The target, a universal stress protein from Comamonadaceae: MYKKILVAVDGSDVSNAALDYAIKLASTVYATLRLVHVLEGPSHLPGDDRRRSLAQTYVDALRQESDRVLFEASVRARRAGVEVECMLAESDTERAGHAIVTQAKLCNADLIVVGTHGRRGLHRVLMGSDAEYVVRHAKPHVMVIRNGALTPSA

The starting design, a 63-residue minibinder: MDEWVLEVEPADEPFDGEEYLRVFATRKDDDEPGILIQPNTPKEEYDEEKVEKYFEILIAVVE

Here is the predicted structure of the unmutated complex.
Amino acid sequence: MYKKILVAVDGSDVSNAALDYAIKLASTVYATLRLVHVLEGPSHLPGDDRRRSLAQTYVDALRQESDRVLFEASVRARRAGVEVECMLAESDTERAGHAIVTQAKLCNADLIVVGTHGRRGLHRVLMGSDAEYVVRHAKPHVMVIRNGALTPSA
Amino acid sequence: MDEWVLEVEPADEPFDGEEYLRVFATRKDDDEPGILIQPNTPKEEYDEEKVEKYFEILIAVVE
Repeated sequence: MYKKILVAVDGSDVSNAALDYAIKLASTVYATLRLVHVLEGPSHLPGDDRRRSLAQTYVDALRQESDRVLFEASVRARRAGVEVECMLAESDTERAGHAIVTQAKLCNADLIVVGTHGRRGLHRVLMGSDAEYVVRHAKPHVMVIRNGALTPSA
Repeated sequence: MDEWVLEVEPADEPFDGEEYLRVFATRKDDDEPGILIQPNTPKEEYDEEKVEKYFEILIAVVE
């Protein structure tokens, strides 16, 4: 069935739900997981001379957080007995959705698993535009995980 | 498949110049996460039985 499943992770609750589903699927069909986190480059920061050292501190914090997100996701997958590969994709000019599709092509993934945003009371997670891009542009199968309790239009 | 509804619609735009179909599998009356799976099926190659079999496997594995 599936042999290589790419999962986009960003540490959000929706992304973690997508990861949990991907882990369960991979453990059942004996697939390898490719965990991808997209780190947006410094060109996404506002410019300001007074804030130049703050920009460097901000980028360093983003990189540390990215490493933590990938490490924690890999631990969850390994605890379930799933073989995992990690990828930090740096994207200076491209959105996360584009980076995800590119990484899926590069690793020959046959399934992409992404989370989407939802609403739950006052709580929100924003990943909808990247998931929509992946669905529209990816050639392999795409599984989108929604937090169903937060989907108002169904 | 009894707990799931399959909906088939055209993809919003072509992939590589081909028209594709999008297939939704949504759990009935449930607050569980919704699943959208695009089986990468060109419109001309769509086979309802094959798609349903594919979703049955995916749903059974994930549940």

The site centred on a target strand running from His141 to Arg146, which paired backbone to backbone with the binder's third strand. The binder's helix rested against target Met1, Tyr2, Tyr21, Leu25 and Thr28, while its loops reached target Arg136 and Lys139. All structures and outcomes here were computed, not measured. Each mutant was built on and compared with the reference, the best design up to that point.

The first mutation, N40E, replaced a loop asparagine that lay against target Lys139 and hydrogen-bonded to its backbone. If tested, this mutant would be expected to come out behind the reference. It could not be placed reliably on the target, possibly because glutamate cannot donate a hydrogen bond as an amide side chain can.

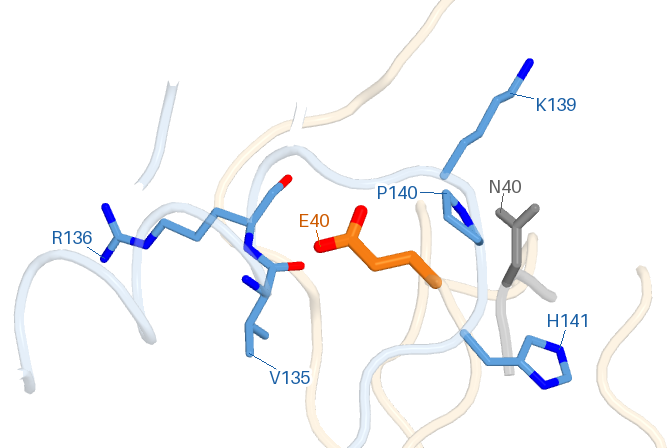
N40E overlaid on the earlier pose near target Lys139, Pro140 and His141, with the old side chain gray, the new one orange and target residues blue. Here and below, any dashes link polar atoms that lie close in one sampled model; the text follows the consensus of the predictions, so the two can differ.

I37L altered a third-strand residue that packed against target Met143. The short version: likely no change in binding. Leucine kept that contact, suggesting that either hydrophobic shape fitted here.

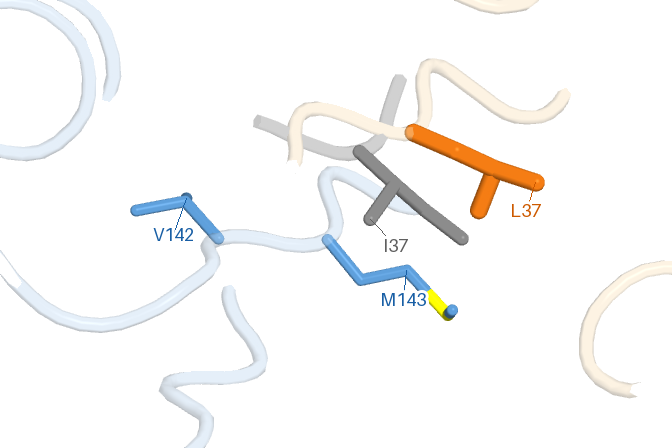
I37L beside target Val142 and Met143.

E13R reversed the charge of a loop residue that grazed target Arg136. Relative to the reference, the predicted interaction was neither stronger nor weaker. The arginine remained just as peripheral, probably too loosely engaged for its charge to matter.

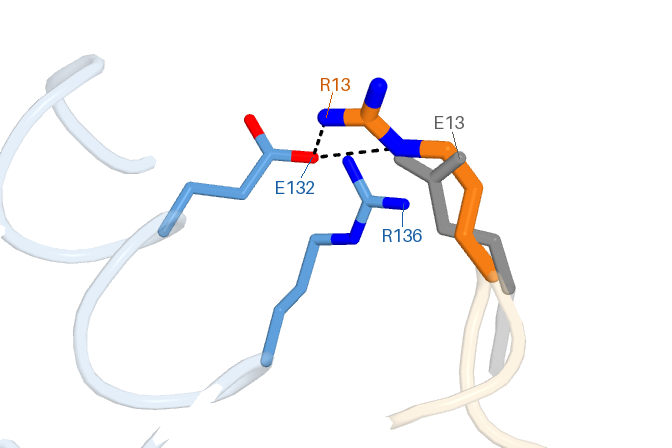
E13R near target Glu132 and Arg136, with the old binder overlaid on the new pose.

D16W, G34Q and L36Q came together. Binder Asp16 had formed a salt bridge with target Lys139; in the third strand, Gly34 had skimmed the target strand and Leu36 had leaned on target Val144. In the modelled complex, the combination was affinity-neutral. Trp16 exchanged the salt bridge for packing against target His137, Gln34 stayed marginal, and Gln36 kept only its backbone hydrogen bond. Gains and losses may have cancelled.

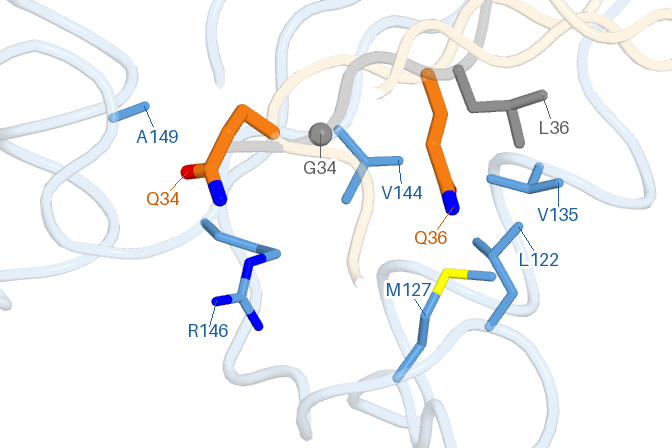
L36Q and G34Q with target Leu122, Val144 and Arg146.

Still on the starting design, D30E, G34E and I57V changed a loop residue with no lasting contact, the same strand glycine, and a helix residue touching target Met1. Checked in silico, this looked like an upgrade, and it became the reference. The binder shifted: Glu34 packed against and hydrogen-bonded to target Tyr21 and paired with the backbone of target Arg146, while Val57 reached target Met1, Tyr2 and Leu25. Binder Arg27 also bonded to that Tyr21. Longer strand pairing plausibly helped, though no single mutation could be credited.

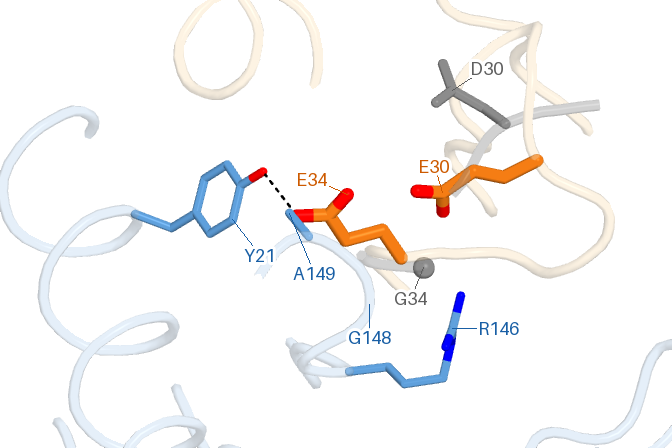
G34E and D30E with target Tyr21 and Arg146.

I35V, V57T and E63Q followed. Binder Ile35 had nestled among target Tyr21, Met143 and Ile145, Val57 had covered the patch around target Leu25, and the backbone of terminal Glu63 had bonded to target Lys24. With these introduced, the predicted verdict for binding was impairment. No dependable pose emerged. A shorter side chain at 35 and a polar one at 57 may have weakened hydrophobic packing.

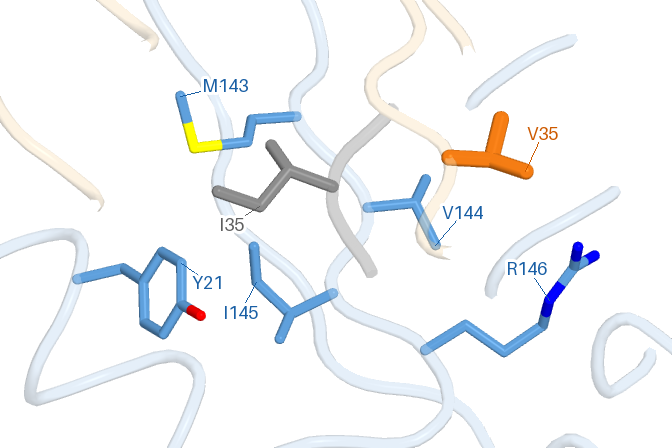
I35V among target Tyr21, Met143 and Ile145.

R27E, L36Y and Y54F changed residues that contacted target Tyr21, Val144 and His141, respectively. If tested, this mutant would be expected to fall far behind the reference. Its position on the target was uncertain, leaving charge reversal, added bulk and a missing hydroxyl all as possible causes.

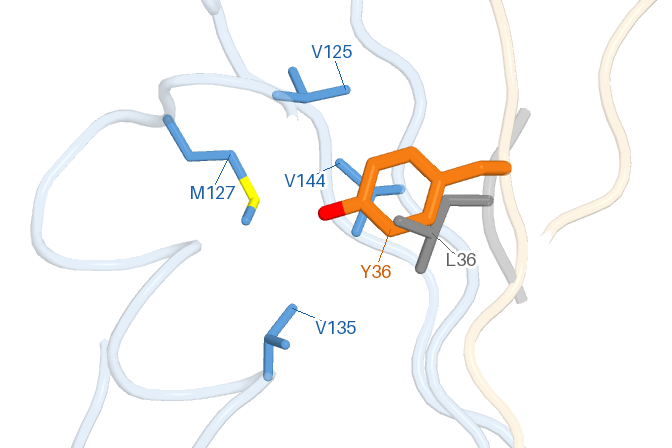
L36Y near target Val125, Met127, Val135 and Val144.

L36M, alone, replaced the strand leucine that packed against target Val144 and paired with its backbone. In short, binding was likely better, and the mutation was carried forward. Methionine kept both interactions and also reached target Leu122, while binder Phe24 gained contacts with target Leu122 and His123. A longer, flexible hydrophobic side chain apparently suited this spot.

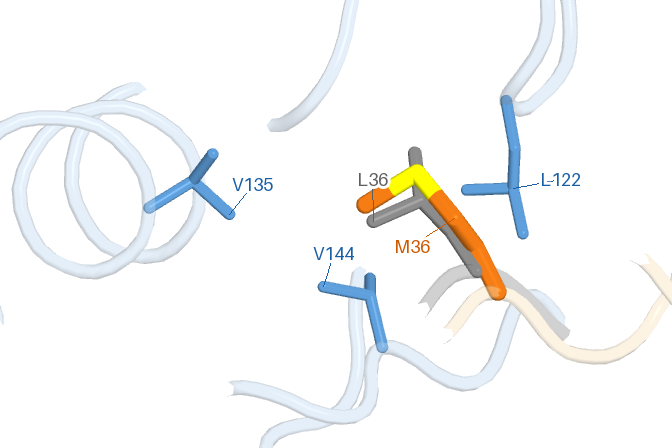
L36M with target Leu122, Val135 and Val144.

F15D put an acid in place of a loop phenylalanine lying against target Arg136. Relative to the reference, the computed interaction became neither stronger nor weaker. Aspartate only brushed the arginine and formed no salt bridge, so the ring seemed dispensable.

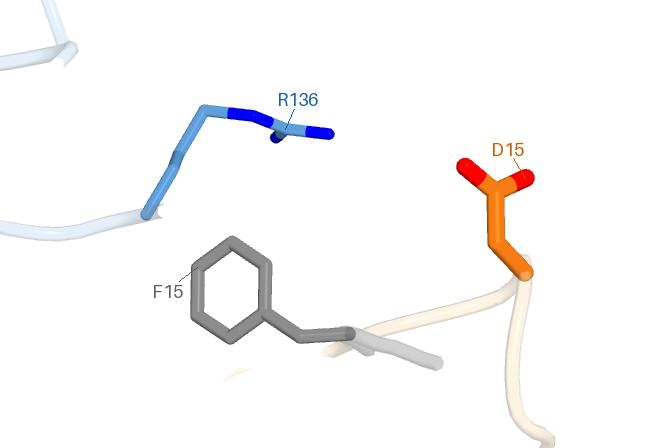
F15D near target Arg136, with the old binder overlaid on the new pose.

E7Q, E34D and I35V altered three strand residues: Glu7 had hydrogen-bonded to target His123, Glu34 to target Tyr21 and Arg146, and Ile35 had also packed against that tyrosine. For the modelled complex, the change was strongly affinity-reducing. The binder moved and all those interactions disappeared, although Val35 still touched target Met143 and Ile145. The shorter side chains at 34 and 35 may have been unable to reach the tyrosine.

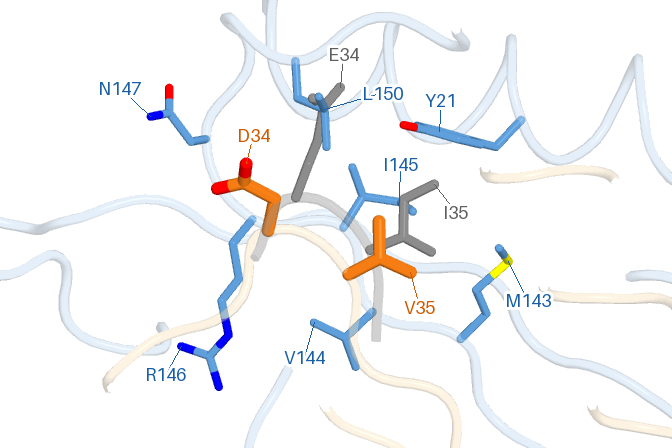
E34D and I35V with target Tyr21, Met143, Ile145 and Arg146.

V61W enlarged a helix residue seated among target Tyr21, Leu25 and Met143. Checked in silico, it looked like a downgrade. Tryptophan kept target Leu25 and engaged target Thr28 but lost the other two partners, probably being too large for the valine's niche.

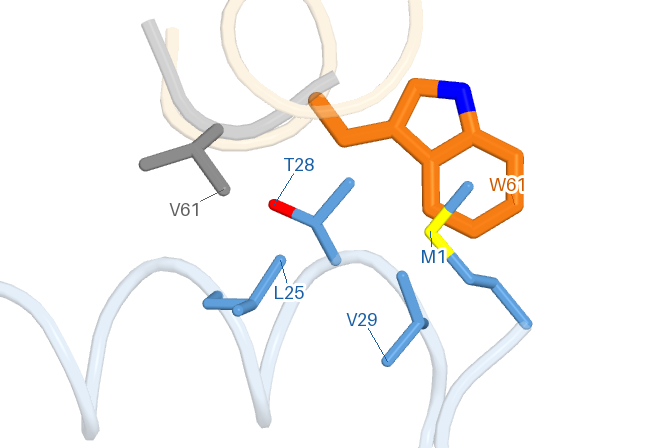
V61W near target Leu25 and Thr28, with the old binder overlaid on the new pose.

K53L replaced a helix lysine that had no stable partner on the target. With leucine introduced, the computed verdict for binding was no change. Leu53 touched target Met1, but this peripheral contact seemed to add little, and the mutation was not retained.

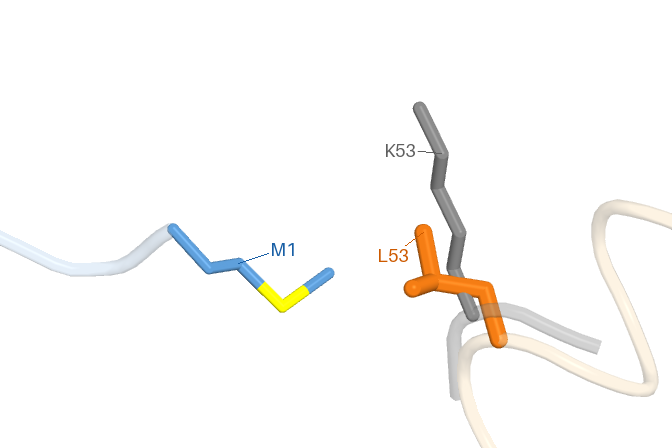
K53L beside target Met1.

P33I changed the loop proline just before the third strand, which had packed against target His123 and bonded through its backbone to target Arg146. If tested, the mutant would be expected to trail the reference by a wide margin. Isoleucine instead met target Tyr21 and Ala149, in a shifted pose lacking that hydrogen bond. Proline's rigidity may have held the entrance to the strand in shape.

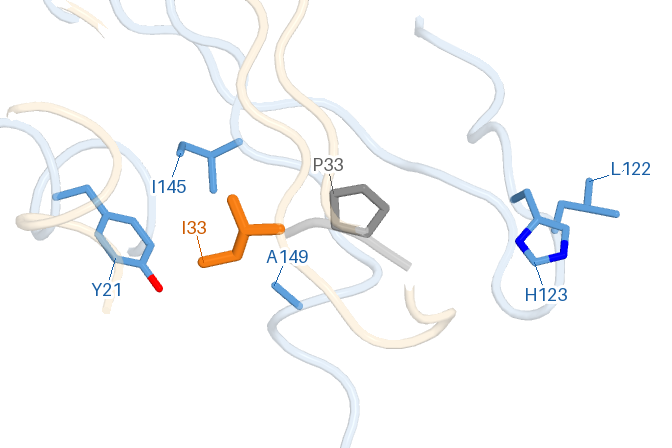
P33I with target Tyr21, His123 and Ala149.

V61Q returned to the helix valine between target Tyr21, Leu25 and Met143. The short version: likely worse binding. Glutamine engaged only target Thr28, and binder Val57 lost target Met1 and Tyr2. Together with the tryptophan result, this suggested that position 61 needed to be both compact and hydrophobic.

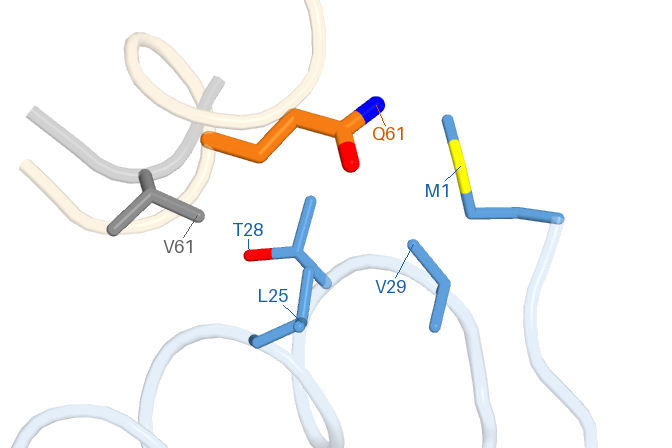
V61Q near target Leu25 and Thr28, with the old binder overlaid on the new pose.

I37L then reappeared, changing the strand contact with target Met143 in a reference now carrying D30E, G34E, L36M and I57V. Relative to that reference, it made the predicted interaction stronger and was kept. Leucine touched the same methionine, so the contacts did not explain the gain. Since the swap had earlier been neutral, its value apparently depended on the surrounding design.

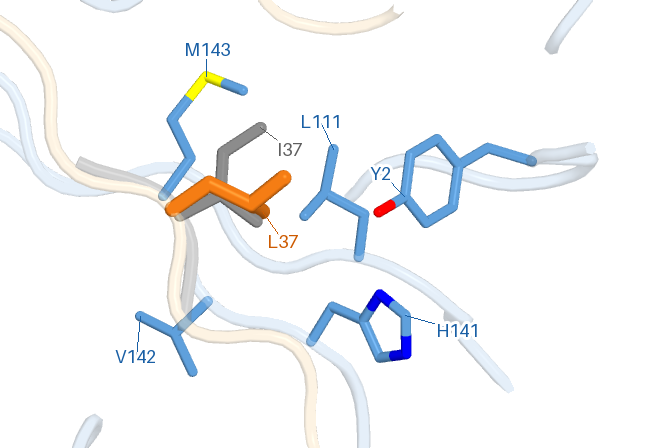
I37L with target Tyr2, Leu111, His141 and Met143.

F15I, A60V and E63Q came next. Binder Phe15 and Glu63 by now only grazed target Arg136 and Lys24, respectively, while Ala60 in the helix touched target Thr28. In the modelled complex the set was affinity-enhancing, and all three were carried forward. Ile15 packed against the arginine, Val60 added target Leu25, and the Gln63 backbone bonded to the lysine. Closer packing may have helped, but the contributions were not separated.

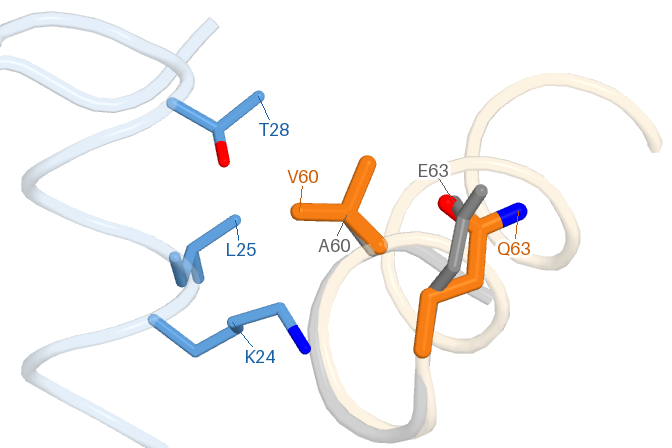
A60V and E63Q with target Lys24, Leu25 and Thr28.

K50E reversed the charge of a helix residue with no persistent target contact. Checked in silico, it looked like an upgrade and joined the reference. Glutamate found no partner either, so direct contacts offered no explanation; longer-range electrostatics or an effect on the helix were possibilities.

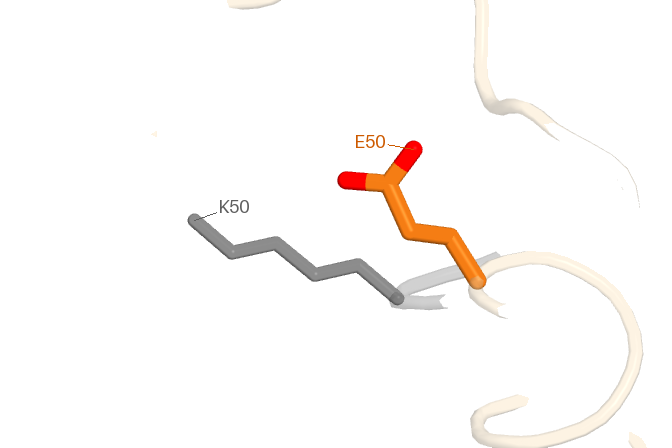
K50E, with no target residue close enough to draw.

E9V, D12T and R22D changed two strand residues and a loop residue. Binder Glu9 had brushed target His123, Asp12 had formed a salt bridge with target Arg124, and Arg22 had skimmed target Met127 and Val135. With these introduced, the predicted verdict was severe impairment. None of the replacements held a contact, and binder Asn40 lost a hydrogen bond to target His141. Removing the salt bridge may have contributed to a wider loosening.

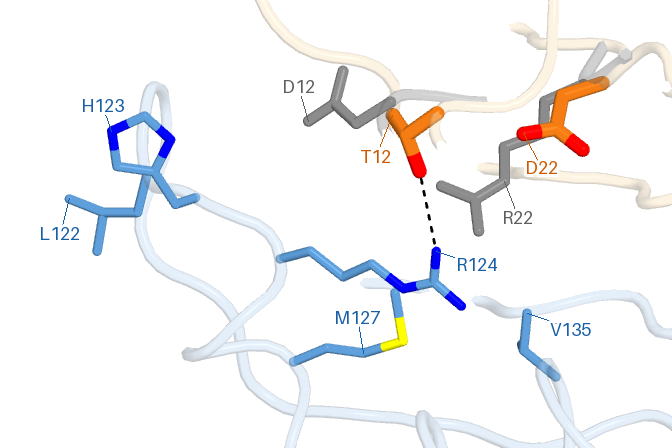
R22D and D12T with target Arg124, Met127 and Val135.

F24Y, Y46S and D47T altered a second-strand residue lying against target His123 and two loop residues without regular contacts. If tested, this mutant would be expected to come out ahead, so it became the reference. None of the new residues steadily touched the target. Binder Glu13 gained a salt bridge with target Arg136 while binder Tyr54 left target His141, so the reason remained unclear.

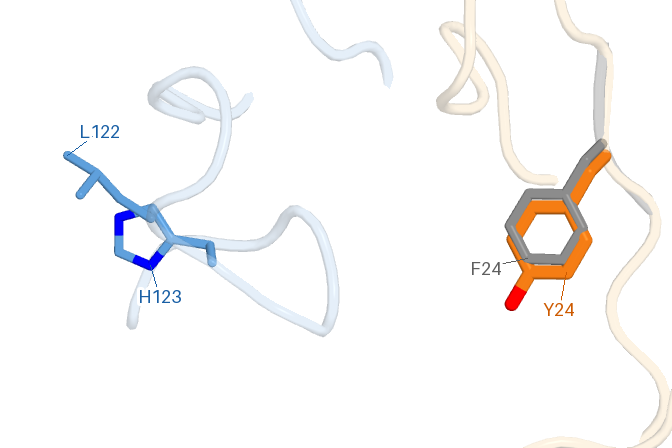
F24Y near target Leu122 and His123.

That mutant was the best overall, with a confidently modelled interface and far better predicted binding than the start. It carried F15I, F24Y, D30E, G34E, L36M, I37L, Y46S, D47T, K50E, I57V, A60V and E63Q.

Its sequence: MDEWVLEVEPADEPIDGEEYLRVYATRKDEDEPEIMLQPNTPKEESTEEEVEKYFEVLIVVVQ

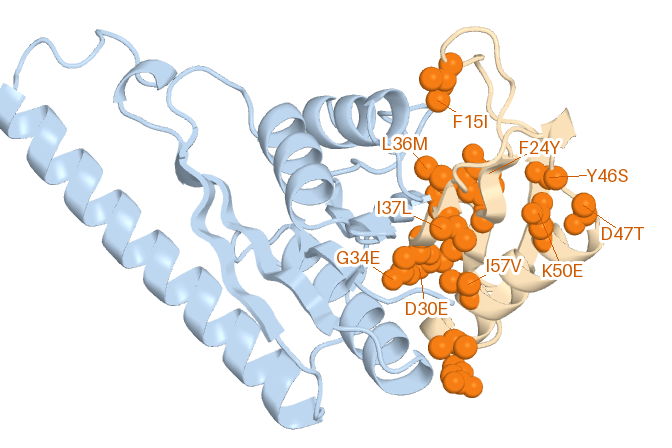
The final complex, with the target pale blue, the binder pale orange and side chains that differ from the start as orange spheres.

The predictions favored a binder strand paired with target Val142, Val144 and Arg146 through positions 38, 36 and 34. Along it, they favored glutamate at 34 reaching target Tyr21, isoleucine at 35 and leucine at 37 against target Met143, and flexible methionine at 36 against target Val144. Proline at 33 and a hydrogen-bonding asparagine at 40 flanked the strand. On the binder's helix, compact valines at 57, 60 and 61 covered the hydrophobic patch around target Leu25, while loop positions 13 and 15, near target Arg136, tolerated varied side chains.

The predictions argued against glutamate at 40, isoleucine in place of the proline at 33, and bulky or polar residues at 61. Less certainly, because those mutations came in groups, they also disfavored shortening 34 and 35, or giving up the charged side chains through which positions 12 and 27 had engaged the target.